# Mutations in a helical minibinder against endonuclease YncB

An arginine on a β-strand, flanked by an isoleucine and nearby basic residues, marked the site studied on endonuclease YncB, a thermonuclease-family protein from Ruminobacter. All structures and outcomes described here came from computational prediction, not measurement.

Target sequence: MTITGISHGRHRGFFRISGKILLSLLITSLFLTAPAEAAKHRKKAVTSYSYSCTIIRVSDGDTVKCLGSDRKAHKIRLKNIDAPEKSQQYGQESGGYLRGLVLRKKVSVTTFGTDRYGRELSVIHVNGINVNQKMVESGNAWAFRRYLSGNEARIYTGLEASARKNRRGLWKYPNPTEPSVYRHSKKAKRRK

Starting binder sequence: MLERLKKIEQEIWAVAYNLFQLAANGGGFTEEEVDRMFEALEKASEILDELQDKAREEEEAQQ

The two are predicted to dock like this:
Amino acid sequence: MTITGISHGRHRGFFRISGKILLSLLITSLFLTAPAEAAKHRKKAVTSYSYSCTIIRVSDGDTVKCLGSDRKAHKIRLKNIDAPEKSQQYGQESGGYLRGLVLRKKVSVTTFGTDRYGRELSVIHVNGINVNQKMVESGNAWAFRRYLSGNEARIYTGLEASARKNRRGLWKYPNPTEPSVYRHSKKAKRRK
Amino acid sequence: MLERLKKIEQEIWAVAYNLFQLAANGGGFTEEEVDRMFEALEKASEILDELQDKAREEEEAQQ
């Protein structure tokens, strides 16, 4: 039976029926949809997991080490953001801001993968605050547009636009250099 | 060299975890002693990262 016939109802019960049908469709779709597509999407979603740990070191504005109950120091790269490099303008300040926000604190980590150097690509929360977003909102990191998509792109670019408009943090300087551009120019100099 | 540095680091963090658990469970550490443990581990982590980065660069330069 199609949902279309129910949604054409001219009675005030229209919204109640639509709500129940939507929930039922989501549950049914999970169980009855094409297994290959569902498996593909679930395989991608299964690559993320969450845990808690204590921040034991802040290396710069997007890199930390976190000691977990597995007795390992997890090297975490903050997903979706790109902080100024240590040697770059505002790099020390960006790292200092992150240090003040998370050092020695228990944080919640959601990991979306590990790069080939062993860094976990993660979003972290401290006391309910999304640290990755806070770094951009406060002008301590750029939205990493190259790797952003969908809803996260909208959120992070909006946070950066607000930080730019209000001249927060690194945006108080005219024409700051994007960290990826800074890294590229450093590599070119080393090869000469 | 890189593998030996990673093994040493793993051992340090395993000990650190045990010490922090002991401190959290009333093991008689003062706040100052806990602060010193964090400071020492942070410095050790910095040095180990520097040494591991150098070892990695040497391995890459030989390829």

The 63-residue binder met the target with two helices. Helix 1 lay against target I56, K65 and the stretch from L67 to A73, while helix 2 reached target T54, R57, K65, R99 and R104. Each design was made from, and compared with, the best so far, called the reference.

## 1. D49N

Against the reference, D49N was predicted to bind far worse. Binder D49, on helix 2, had formed salt bridges with target R57 and K65, whereas the variant could not be placed reliably. Asparagine is similar in size but neutral, suggesting that the charge mattered.

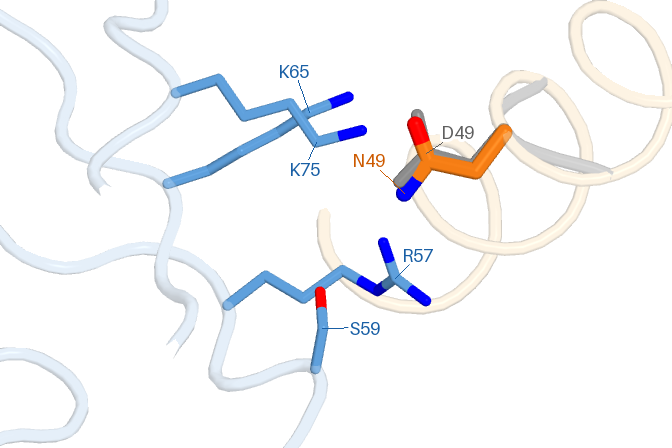
Binder D49N laid onto the earlier pose near target R57, S59, K65 and K75, with the old side chain gray, the new one orange and target residues blue. Here and below, any dashes link polar atoms that lie close in one sampled model; the text counts only contacts that most of the models share.

## 2. N18D

The N18D form was predicted to grip the target more tightly and became the reference. On helix 1, a hydrogen bond to target R71 became a salt bridge, and the binder moved. Adding charge without adding bulk probably suited the arginine.

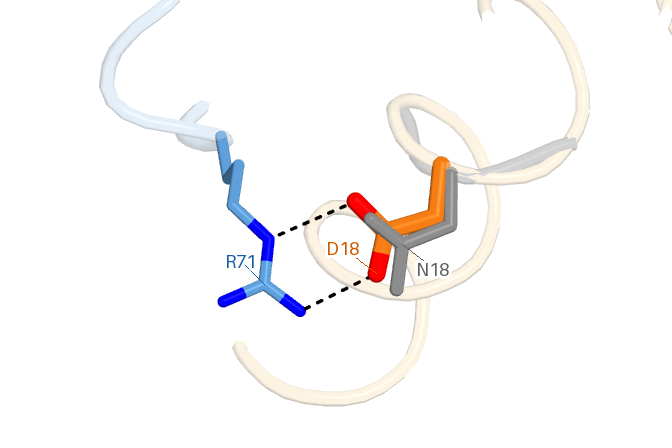
Binder N18D beside target R71, with the old binder laid onto the new pose.

## 3. E9N/A23V/E31F/E46Q

The predicted affinity of E9N/A23V/E31F/E46Q came out far behind the reference, with no dependable binding geometry. Binder E9 had formed a salt bridge with target K65, and binder E46 had rested against target R57; binder A23 and E31 had lacked stable contacts. Neutralizing E9 was a plausible cause, but no mutation was isolated.

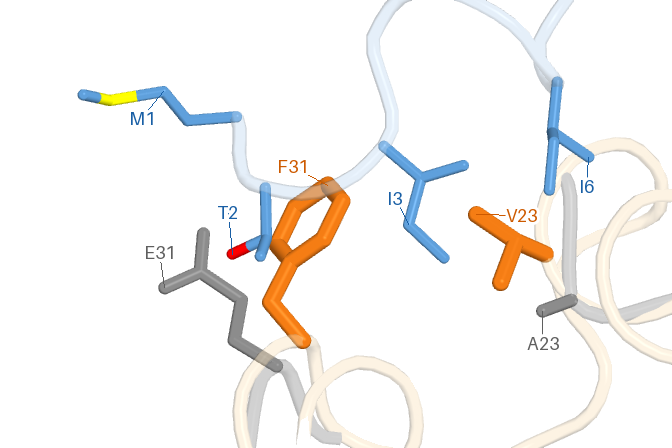
Binder E31F and A23V laid onto the earlier pose near target M1, T2, I3 and I6.

## 4. A14M

A14M was computed to be about equivalent to the reference and was not kept. On helix 1, methionine touched target R71 as alanine had, but the binder shifted and their backbone-to-backbone hydrogen bond disappeared. The longer side chain apparently offered no net gain.

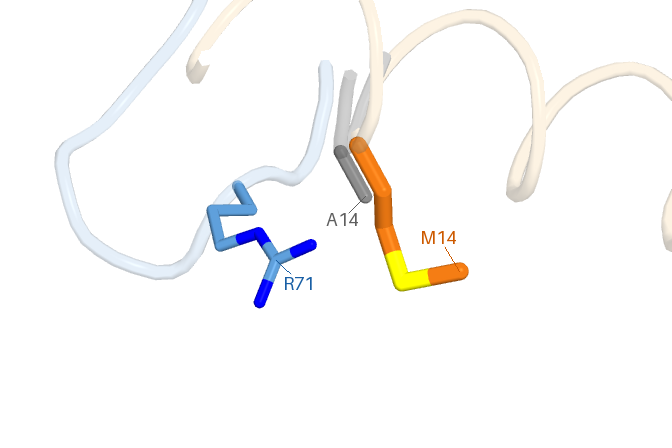
Binder A14M beside target R71.

## 5. D49Q

The D49Q form was predicted to hold the target far less tightly, and its position was uncertain. Glutamine is longer than aspartate but cannot form the salt bridges to target R57 and K65. As with asparagine, the missing charge was the likely cause.

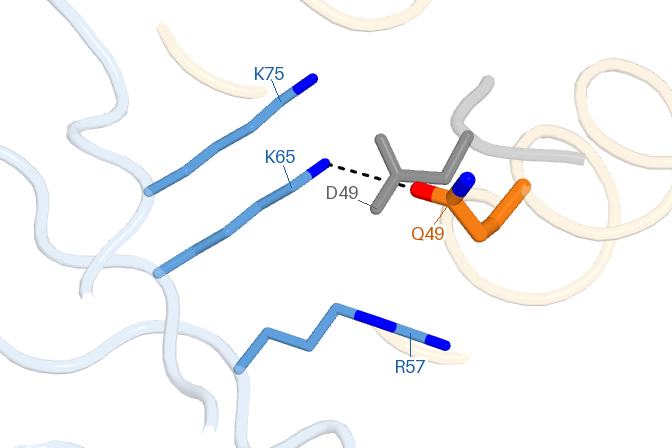
Binder D49Q near target R57, K65 and K75.

## 6. E9W

The modelled affinity of E9W fell far behind the reference. Tryptophan gave up the salt bridge from helix 1 to target K65 and found no steady partner. The binder moved, bringing its S45 against target R57 but taking its W13 off target L67. A bulky neutral ring was seemingly no substitute for the acid.

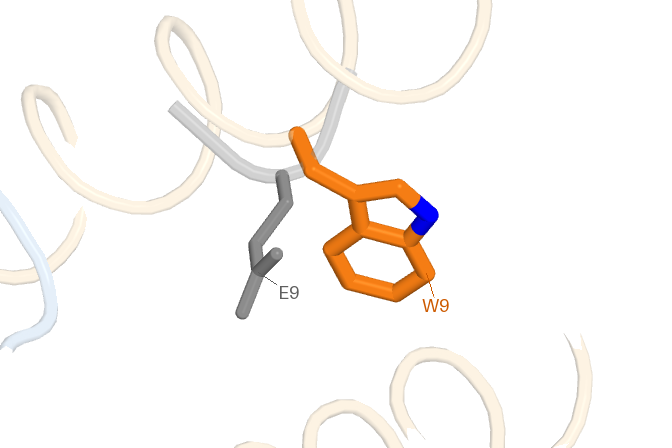
Binder E9W, with the old binder laid onto the new pose and no target residue close enough to draw.

## 7. D18E/Q21K/F38W/D49S

D18E/Q21K/F38W/D49S was predicted to bind far worse than the reference. Binder E18 kept the salt bridge to target R71, binder K21 made no lasting contact, and binder W38 added target I56 to its neighbors T54 and R104. Binder S49, however, only grazed target R57 and K65. The altered pose also put binder R56 near the like-charged target K75. Losing D49 fitted the earlier results, although the other mutations may have contributed.

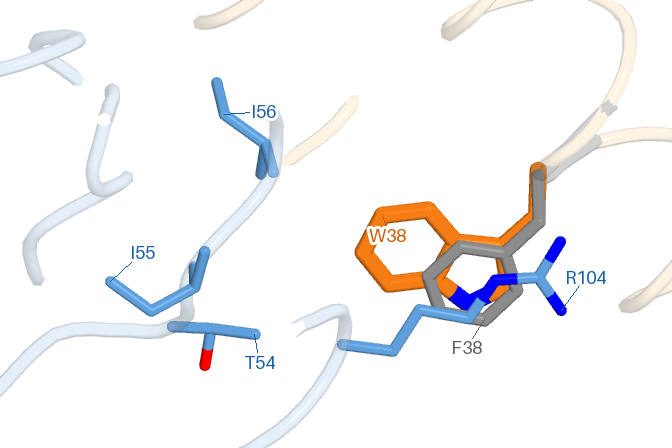
Binder F38W near target T54, I55, I56 and R104, with the old binder laid onto the new pose.

## 8. F20W

The F20W form was expected to grip less tightly. The larger ring on helix 1 retained target L67 and reached target I56, but the binder shifted and its F38 left target T54. Extra bulk may have disturbed the seating of helix 2.

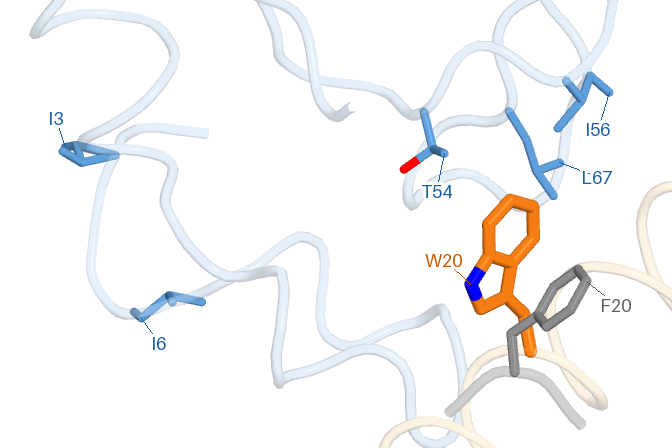
Binder F20W near target I3, I6, T54, I56 and L67.

## 9. A16I

In predicted affinity, A16I trailed the reference by a wide margin. Alanine on helix 1 had brushed target L67; isoleucine made no stable contact. Binder Q10 gained a hydrogen bond to the backbone of target A73, but binder F20 and F38 lost target L67 and T54, respectively. The branched side chain may have been too large for the original arrangement.

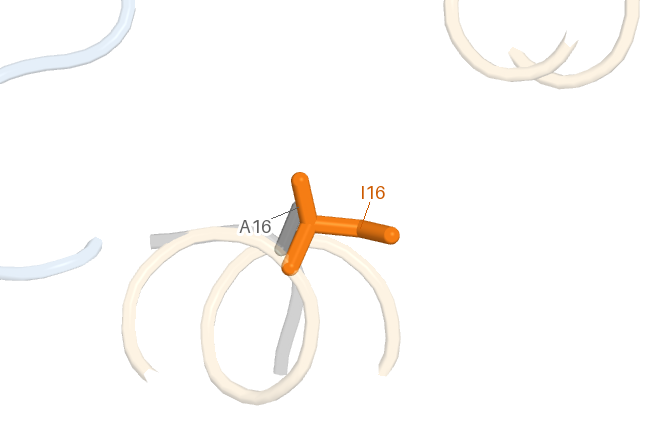
Binder A16I, with the old binder laid onto the new pose and no target residue within drawing range.

## 10. E9K/A14M/F38V/E46I

E9K/A14M/F38V/E46I was computed to be far worse than the reference and gave no trustworthy pose. It reversed the charge facing target K65, shrank the side chain against target T54 and R104, and removed an acid beside target R57. A14M alone had changed little, so the other mutations were likelier causes, though they could not be separated.

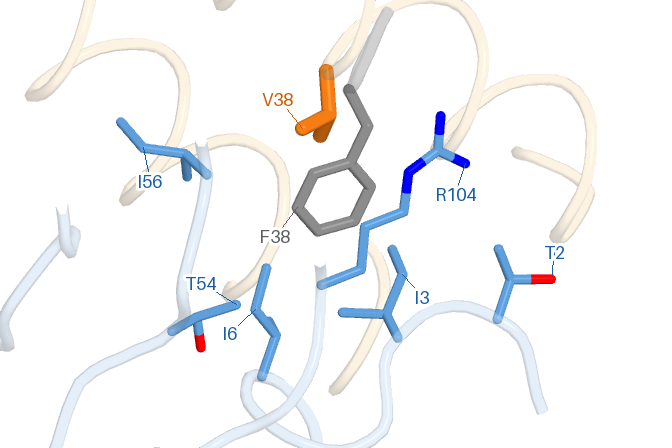
Binder F38V laid onto the earlier pose near target T2, I3, I6, T54, I56 and R104.

## 11. V34P

The V34P form was predicted to hold the target less tightly. The binder moved, but neither residue steadily touched the target, so contacts did not explain the result. Proline lacks a backbone hydrogen-bond donor and may have distorted helix 2.

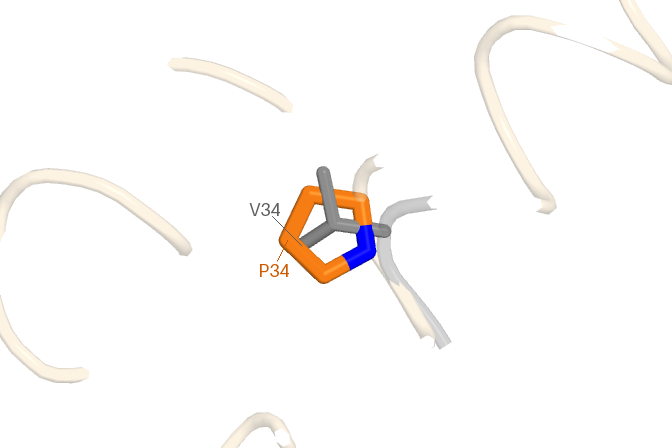
Binder V34P, with the old binder laid onto the new pose and no target residue near enough to show.

## 12. Q10A/E31G/E42R/E46L

The computed affinity of Q10A/E31G/E42R/E46L came out behind the reference. Binder R42 and L46 still lay against target R57, but the salt bridge from position 42 to target R99 was gone. Binder A10 and G31 made little or no contact, and binder S45 switched its hydrogen bond from target K65 to R57. Reversing a charge among arginines was a plausible but unisolated cause.

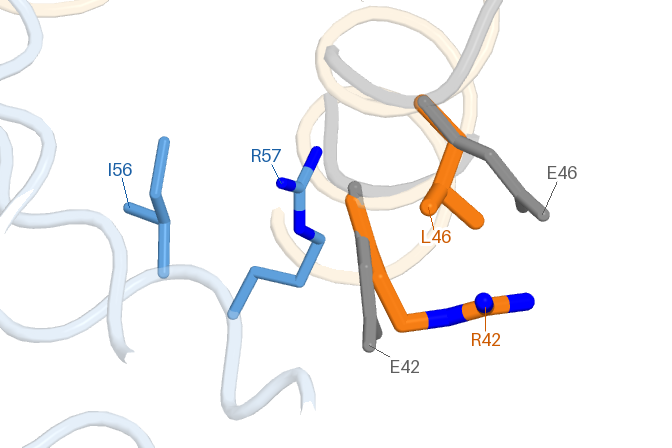
Binder E42R and E46L near target I56 and R57, with the old binder laid onto the new pose.

## 13. E42D

Against the reference, E42D was predicted to bind far worse. Aspartate formed a salt bridge and a backbone hydrogen bond with target R57 but no longer reached target R99. As the binder shifted, its W13 lost target L67 and its F38 lost target T54. This helix 2 position appeared to need glutamate's length as well as its charge.

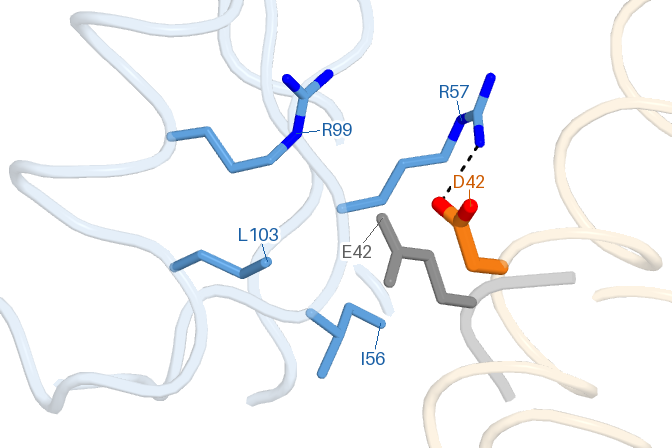
Binder E42D near target I56, R57, R99 and L103.

## 14. W13F

The W13F form was predicted to grip more tightly and became the reference, retaining N18D. Tryptophan on helix 1 had contacted target I56, L67 and A73; phenylalanine nestled among target K65, L67, K72 and A73. Binder L41 now met target I56, and binder E57 formed a salt bridge with target R190, although binder F38 lost target T54. The smaller ring probably fitted better between the hydrophobic residues and lysine stems.

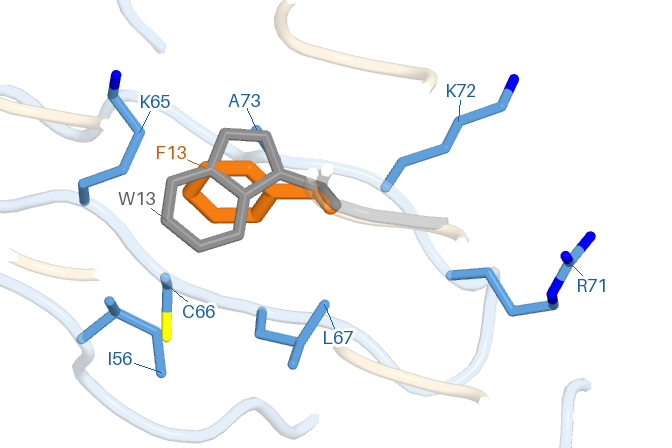
Binder W13F near target I56, K65, C66, L67, R71, K72 and A73, with the old binder laid onto the new pose.

## 15. E33D/F38Y/K43A/E46K

The predicted affinity of E33D/F38Y/K43A/E46K came out ahead, and all four helix 2 mutations entered the reference. Binder Y38 kept target I56 and R104 and regained T54. Binder K46 lay against target R57 despite the like charge, while binder positions 33 and 43 stayed without stable contacts. Helix 1 lost contacts with target I27 and F31. Tyrosine may have suited this partly polar patch, but no single mutation could be credited.

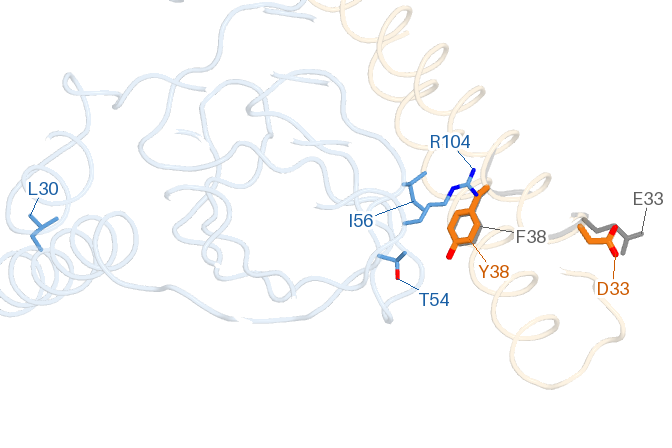
Binder F38Y and E33D near target L30, T54, I56 and R104.

## 16. Q10D/F13L/L41V/R56I

Q10D/F13L/L41V/R56I was computed to bind worse than the reference. Binder D10 lost the hydrogen bond to the backbone of target A73, and binder L13 kept target I56 and A73 but lost K65, L67 and K72. The new valine and isoleucine still touched target I56 and Y117, respectively. Sparser contact along helix 1 was a possible explanation.

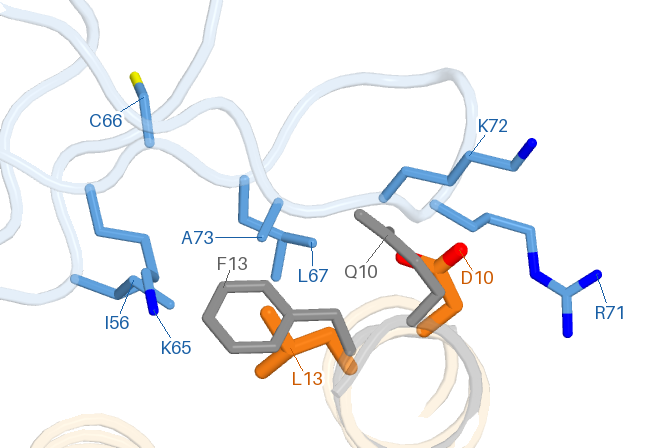
Binder F13L and Q10D near target I56, K65, C66, L67, R71, K72 and A73.

## 17. F13N/A14M/K46F/E60P

The F13N/A14M/K46F/E60P form was predicted to grip far less tightly and could not be positioned with confidence. It put a small polar residue in place of the ring against target I56 and L67, enlarged the side chain beside target R71, and set a ring by target R57. It also introduced proline into helix 2 near target Y117. Any of these changes could have contributed, though A14M alone had been tolerated.

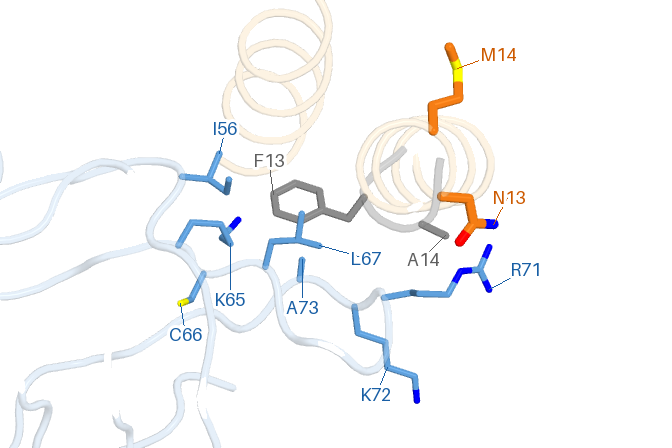
Binder F13N and A14M laid onto the earlier pose near target I56, K65, C66, L67, R71, K72 and A73.

## The final design and what the target favored

Design 15 was the best overall, carrying W13F/N18D/E33D/F38Y/K43A/E46K. It had a confidently modelled interface and was predicted to bind far better than the starting design.

Final binder sequence: MLERLKKIEQEIFAVAYDLFQLAANGGGFTEEDVDRMYEALEAASKILDELQDKAREEEEAQQ

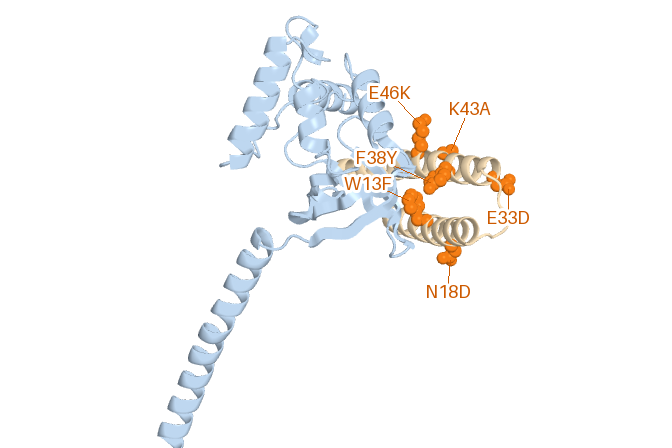
The final complex, with the target pale blue, the binder pale orange and side chains that differ from the start as orange spheres.

The predictions favored acids matched to the target's basic residues: binder D49 for target R57 and K65, binder E9 for target K65, binder D18 for target R71, and binder E42 for target R99. Binder D35 and E57 also paired with target R104 and R190, but were never varied. Not every position needed an acid, since lysine was accommodated at binder position 46.

Around target I56 and L67, the predictions favored moderately sized rings, with phenylalanine at binder positions 13 and 20, supported by binder Y17 and L41. Binder Y38 covered target T54, I56 and R104, though its benefit was not isolated. The changes to avoid, by these predictions, were removing the acid at binder position 9 or 49, shortening E42, enlarging A16 or F20, and placing proline at position 34.